Q: The target is bacterial 3-oxoacyl-[acyl-carrier-protein] synthase 2: MSTRNDDPQTASRPWDRDRDGFVLAEGAGVVVLEEYEHAMARGARIYCELVGFGMSADAFHMTAPCEDGEGAARCMLNALRNAGLNVDQVQYVNAHGTSTPLGDKAETTAVKRAFGEHAYRLVVNSTKSMTGHLLGAAGGIEALFTVLAIHHQISPPTINIFNQDESCDLDYCANEARQLDIDVGISNSFGFGGTNATVAFRRI

The starting binder is: RRIVIIDGNLEDIDTFTPHVEPDPLDPDANILMLIDRADPDDEDGDPYRDVVAFVPRFDPDDPAAVEAAADRLRDLVRRL

A: All structures and changes in binding here are computed predictions, unconfirmed by measurement.

Q: Binder V4 packs against target E34, Y36, I46 and E49, while binder R49 touches E34 near the like-charged R42. Would V to Y at position 4 with R to E at position 49 give a better binder?

A: No, a far worse one is predicted. No reliable complex emerges, so neither mutation can be singled out.

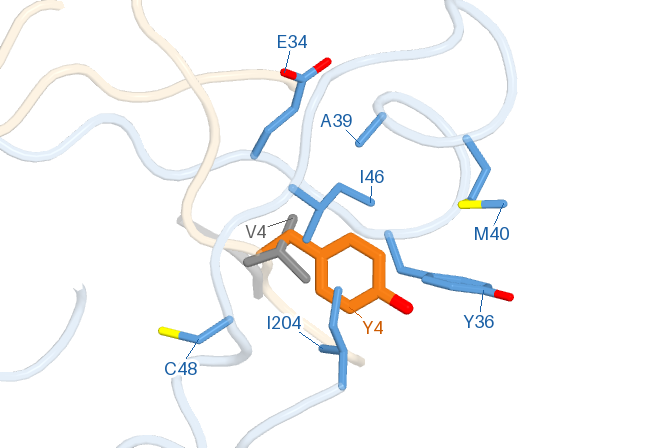
V to Y at position 4 near target E34, Y36 and I46, with old side chains gray, new ones orange and target residues blue. Each close-up shows one of several predicted models, with close polar atoms joined by dashes; the text counts only contacts that most of the models share.

Q: Binder I3 rests on target L33 and L50, and binder Y48 on H38. Should I to L at position 3, V to Y at position 4 and Y to H at position 48 bind worse than the start?

A: Yes, predicted binding is worse. Backbone hydrogen bonds survive, but L3 loses both packing contacts and Y4 stops packing on target E34, suggesting a poorer fit along this strand.

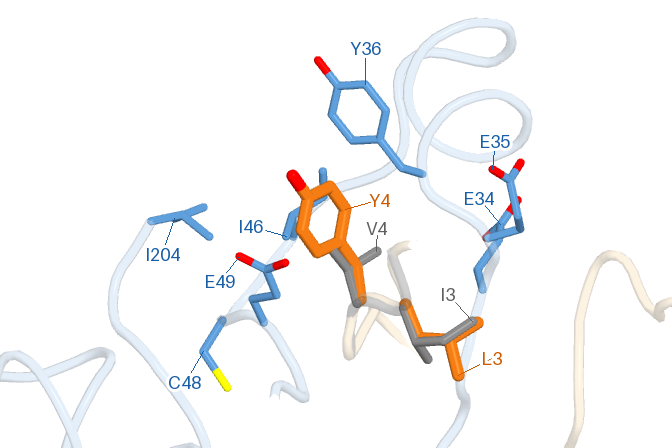
V to Y at position 4 and I to L at position 3, near target E34, Y36 and I46.

Q: Binder R2 lies against target Y36 and forms a salt bridge with E49. Do R to E at position 2, Y to S at position 48 and R to N at position 49 weaken or strengthen the grip?

A: They are predicted to weaken it greatly, leaving no trustworthy placement. Glutamate might repel target E49, but the three effects are inseparable.

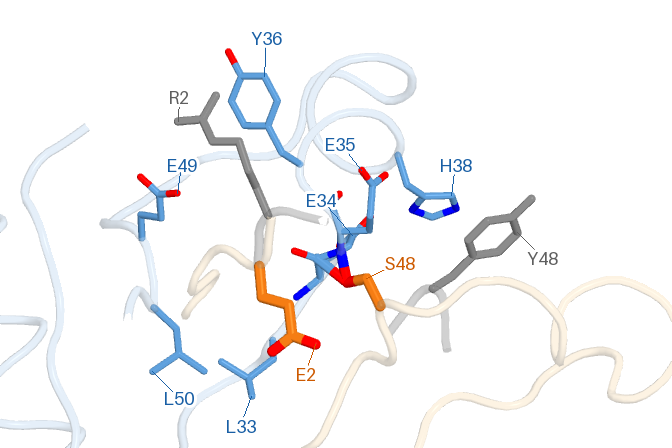
R to E at position 2 and Y to S at position 48, near target Y36, H38 and E49.

Q: How do R to H at position 2 and I to H at position 3, replacing that salt-bridging arginine and its hydrophobic neighbor, change affinity?

A: They probably lower predicted affinity. The salt bridge disappears, and H3 trades the target's two leucines for E34 and E35. Either loss could matter.

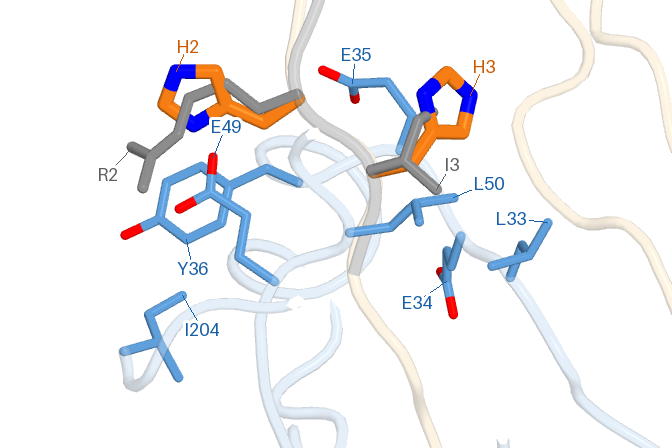
R to H at position 2 and I to H at position 3, near target L33, E49 and L50.

Q: Binder I5 nestles among target V31, Y47, C48, V147 and F201, while binder A53 grazes G29 and V30. Do I to Y at position 5 and A to D at position 53 make a weaker binder?

A: Yes, much weaker in the prediction, with no dependable docking. Tyrosine may crowd the pocket, or aspartate may suit its nonpolar surroundings poorly.

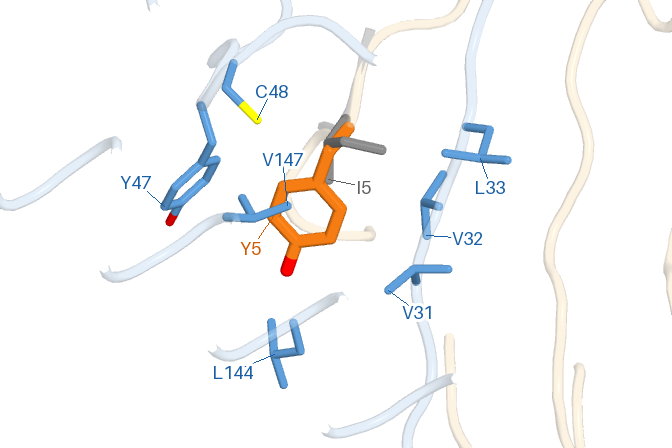
I to Y at position 5, near target V31, Y47 and V147.

Q: Binder D50 makes a backbone hydrogen bond with target L33. What would you expect from D to I at position 50?

A: Expect stronger binding, probably, and this becomes the working design. Unchanged contacts leave the gain unexplained, though isoleucine generally favors strands more than aspartate does.

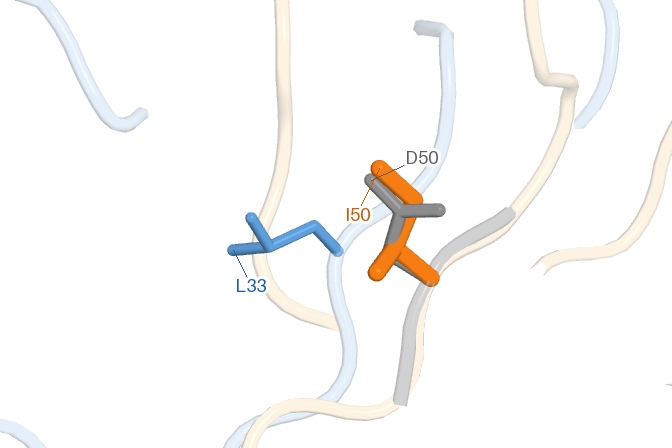
D to I at position 50, beside target L33.

Q: Binder I6 packs on target V32 and E34, binder A29 touches G136, and binder L80 has no lasting contact. Would I to T at position 6, A to V at position 29 and L to Q at position 80 give a better binder?

A: Yes, a better one is predicted, and all three carry forward. T6 hydrogen-bonds to target E34 and R42, and binder D7 gains a salt bridge with R42. V29 still touches G136, and Q80 stays clear. The new hydroxyl plausibly helps, but is not isolated.

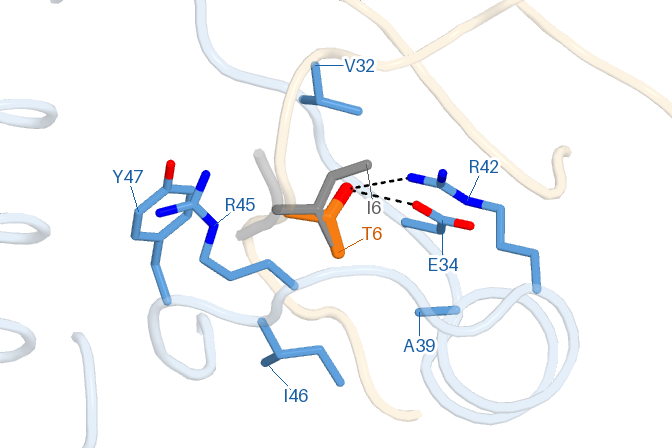
I to T at position 6, near target V32, E34 and R42.

Q: Binder Y48 pairs its backbone with target E35 and leans on H38. Should Y to H at position 48 alone bind worse than the working design?

A: No, about the same is predicted, so tyrosine stays. Histidine keeps both contacts, suggesting either ring serves, although binder N9 loses a backbone hydrogen bond to target R42.

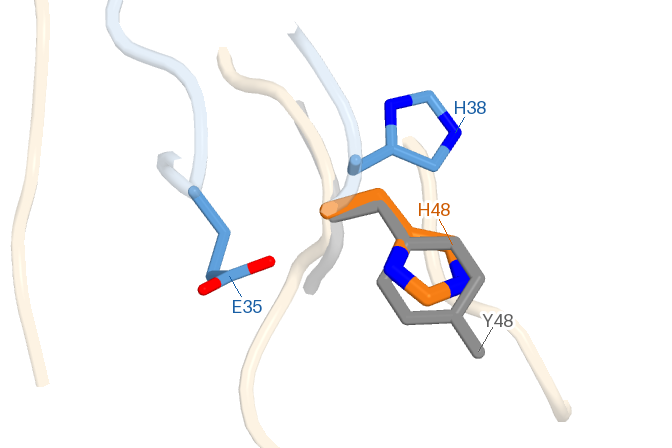
Y to H at position 48, beside target E35 and H38.

Q: Binder R2 bridges to target E49, binder P24 touches M55, and binder R72 has no regular partner. Do R to L at position 2, P to W at position 24 and R to L at position 72 weaken or strengthen the grip?

A: They weaken it greatly in the model. W24 adds contact with target F53, but the salt bridge goes, as does binder L25's backbone bond to target F192. Every variant replacing R2 has fared worse, hinting that its charge matters, though none changes it alone.

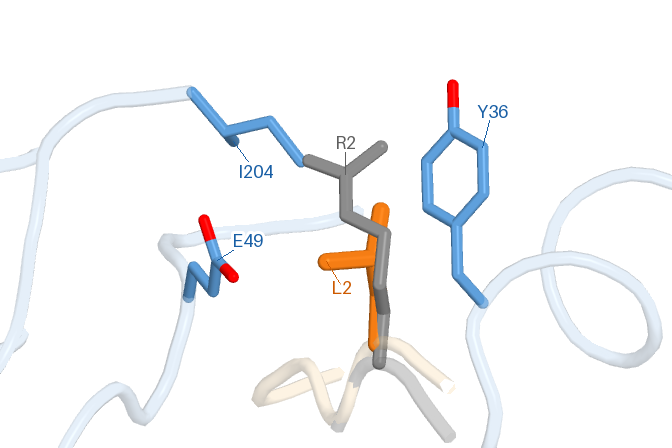
R to L at position 2, near target Y36 and E49.

Q: Binder I5 fills its pocket, binder P56 lacks stable contact, and binder R79 brushes target E26. How do I to V at position 5, P to V at position 56 and R to N at position 79 change affinity?

A: Predicted affinity probably falls. V5 keeps the same partners, perhaps less snugly, while V56 and N79 make no steady contact. Binder L25's bond to target F192 and binder V52's packing on L33 also vanish, so the cause is uncertain.

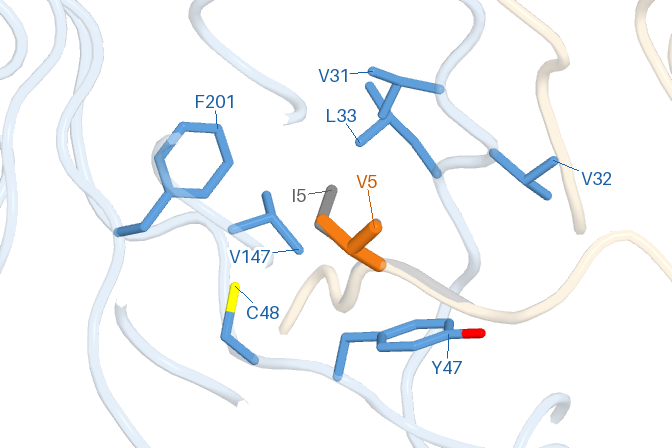
I to V at position 5, near target V31, V147 and F201.

Q: Binder N9 has a backbone hydrogen bond to target R42, and binder Y48 touches H38. Do N to G at position 9 and Y to H at position 48 make a weaker binder?

A: No, a stronger one is predicted, and both join the working design. H48 keeps its contacts, and binder G8 takes over the bond to R42. Since histidine alone was neutral, glycine is the likelier contributor, perhaps by letting the loop settle differently.

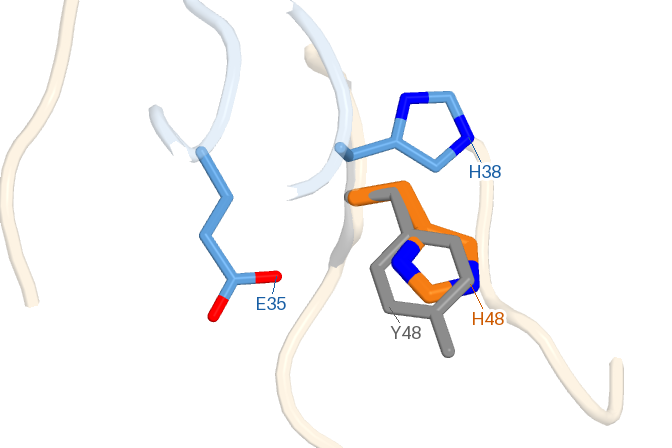
Y to H at position 48, next to target E35 and H38.

Q: Binder F54 packs on target G140, while binder R1 and V77 skim E35 and V30, respectively. What would you expect from R to G at position 1, F to L at position 54 and V to T at position 77?

A: Expect weaker binding, likely. G1 loses touch, T77 still skims V30, and L54 scarcely reaches target G29 and G140. A flat ring may cover a glycine surface better, though the other mutations could contribute.

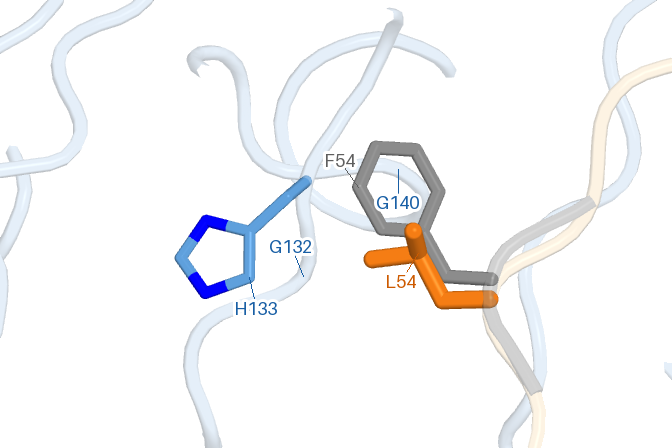
F to L at position 54, near target G132, H133 and G140.

Q: Binder T6 hydrogen-bonds to target E34 and packs on A44 and I46. Would T to V at position 6 give a better binder?

A: No, a worse one is predicted. Valine gains packing on target V32 but loses the hydrogen bond to E34, and binder G8 releases R42. The two side chains have similar shapes, so the hydroxyl appears to matter.

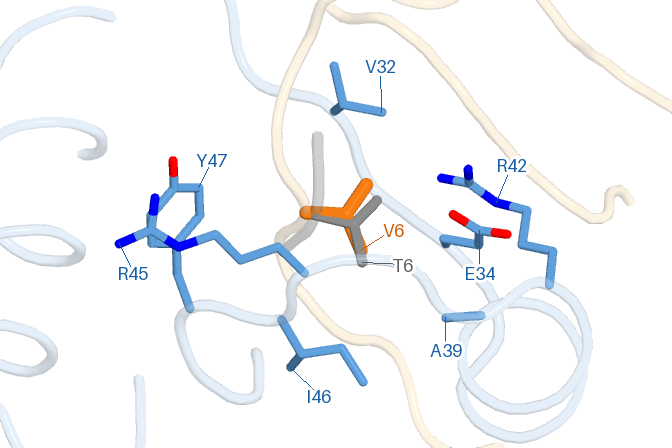
T to V at position 6, near target E34, R42 and I46.

Q: Binder V29 touches target G136, binder R49 packs on E34 and H38, and binder A53 grazes G29 and V30. Should V to A at position 29, R to A at position 49 and A to D at position 53 bind worse?

A: Yes, far worse by prediction. A29 still meets G136, A49 loses H38, and D53 presses a charge against nonpolar V30. The last two are plausible causes, but neither is isolated.

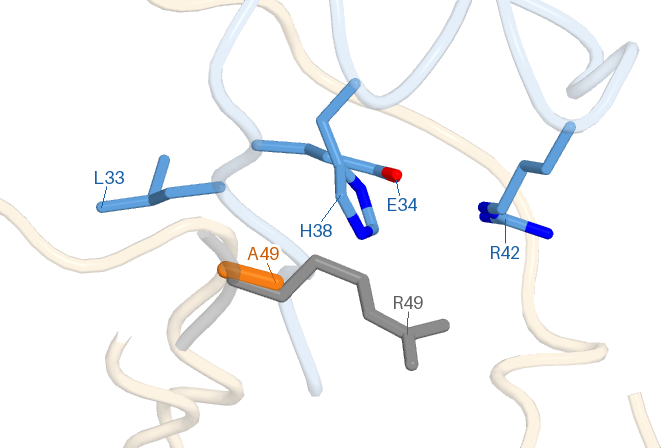
R to A at position 49, near target E34, H38 and R42.

Q: Binder L25 packs on target S189, G191, T195 and A197, and its backbone bonds to F192. Does L to N at position 25 weaken or strengthen the grip?

A: Neither: the predicted grip is essentially unchanged, and leucine stays. Asparagine retains only G191, while binder F54 picks up target A137. This loop's contacts may contribute little.

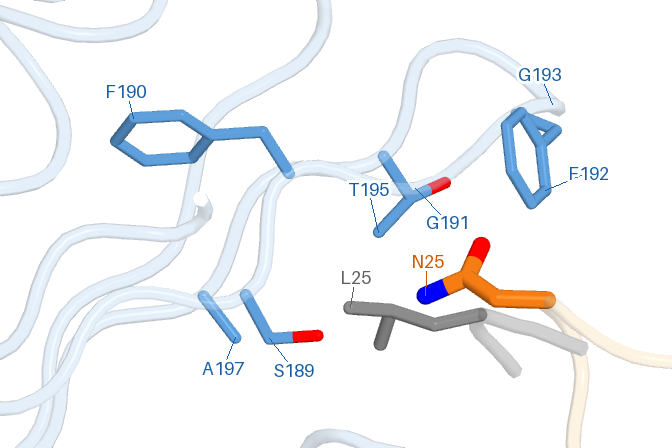
L to N at position 25, near target S189, G191 and F192.

Q: Which design is best overall?

A: The one carrying T6, G9, V29, H48, I50 and Q80, predicted to bind far better than the start: RRIVITDGGLEDIDTFTPHVEPDPLDPDVNILMLIDRADPDDEDGDPHRIVVAFVPRFDPDDPAAVEAAADRLRDLVRRQ

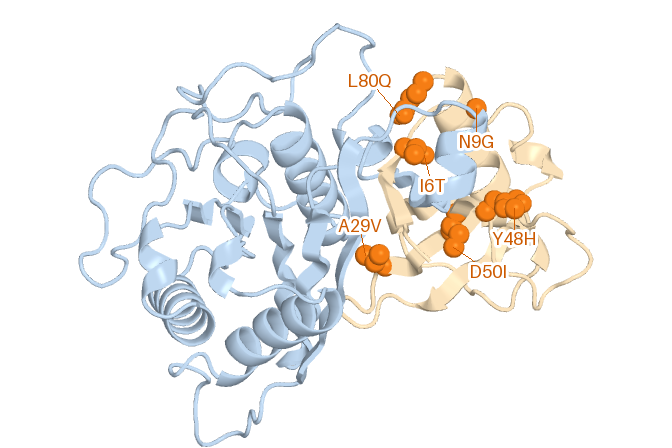
The final complex, with the target pale blue, the binder pale orange and side chains differing from the start as orange spheres.

Q: What does this target want from a binder?

A: The predictions favor backbone pairing through binder positions 2 to 6 and 48 to 52. The clearest preferences are threonine at 6, offering a hydroxyl to target E34, and strand-friendly isoleucine at 50. Glycine at 9 probably helps. Position 48 accepts tyrosine or histidine, and 25 tolerates asparagine.

Less certainly, since the evidence comes from combined mutations, they favor arginine at 2 facing target E49, branched hydrophobic residues at 3 to 5 (isoleucine, valine, isoleucine), arginine at 49 and phenylalanine at 54. They argue against tyrosine at 4 or 5, aspartate at 53, and giving up either arginine.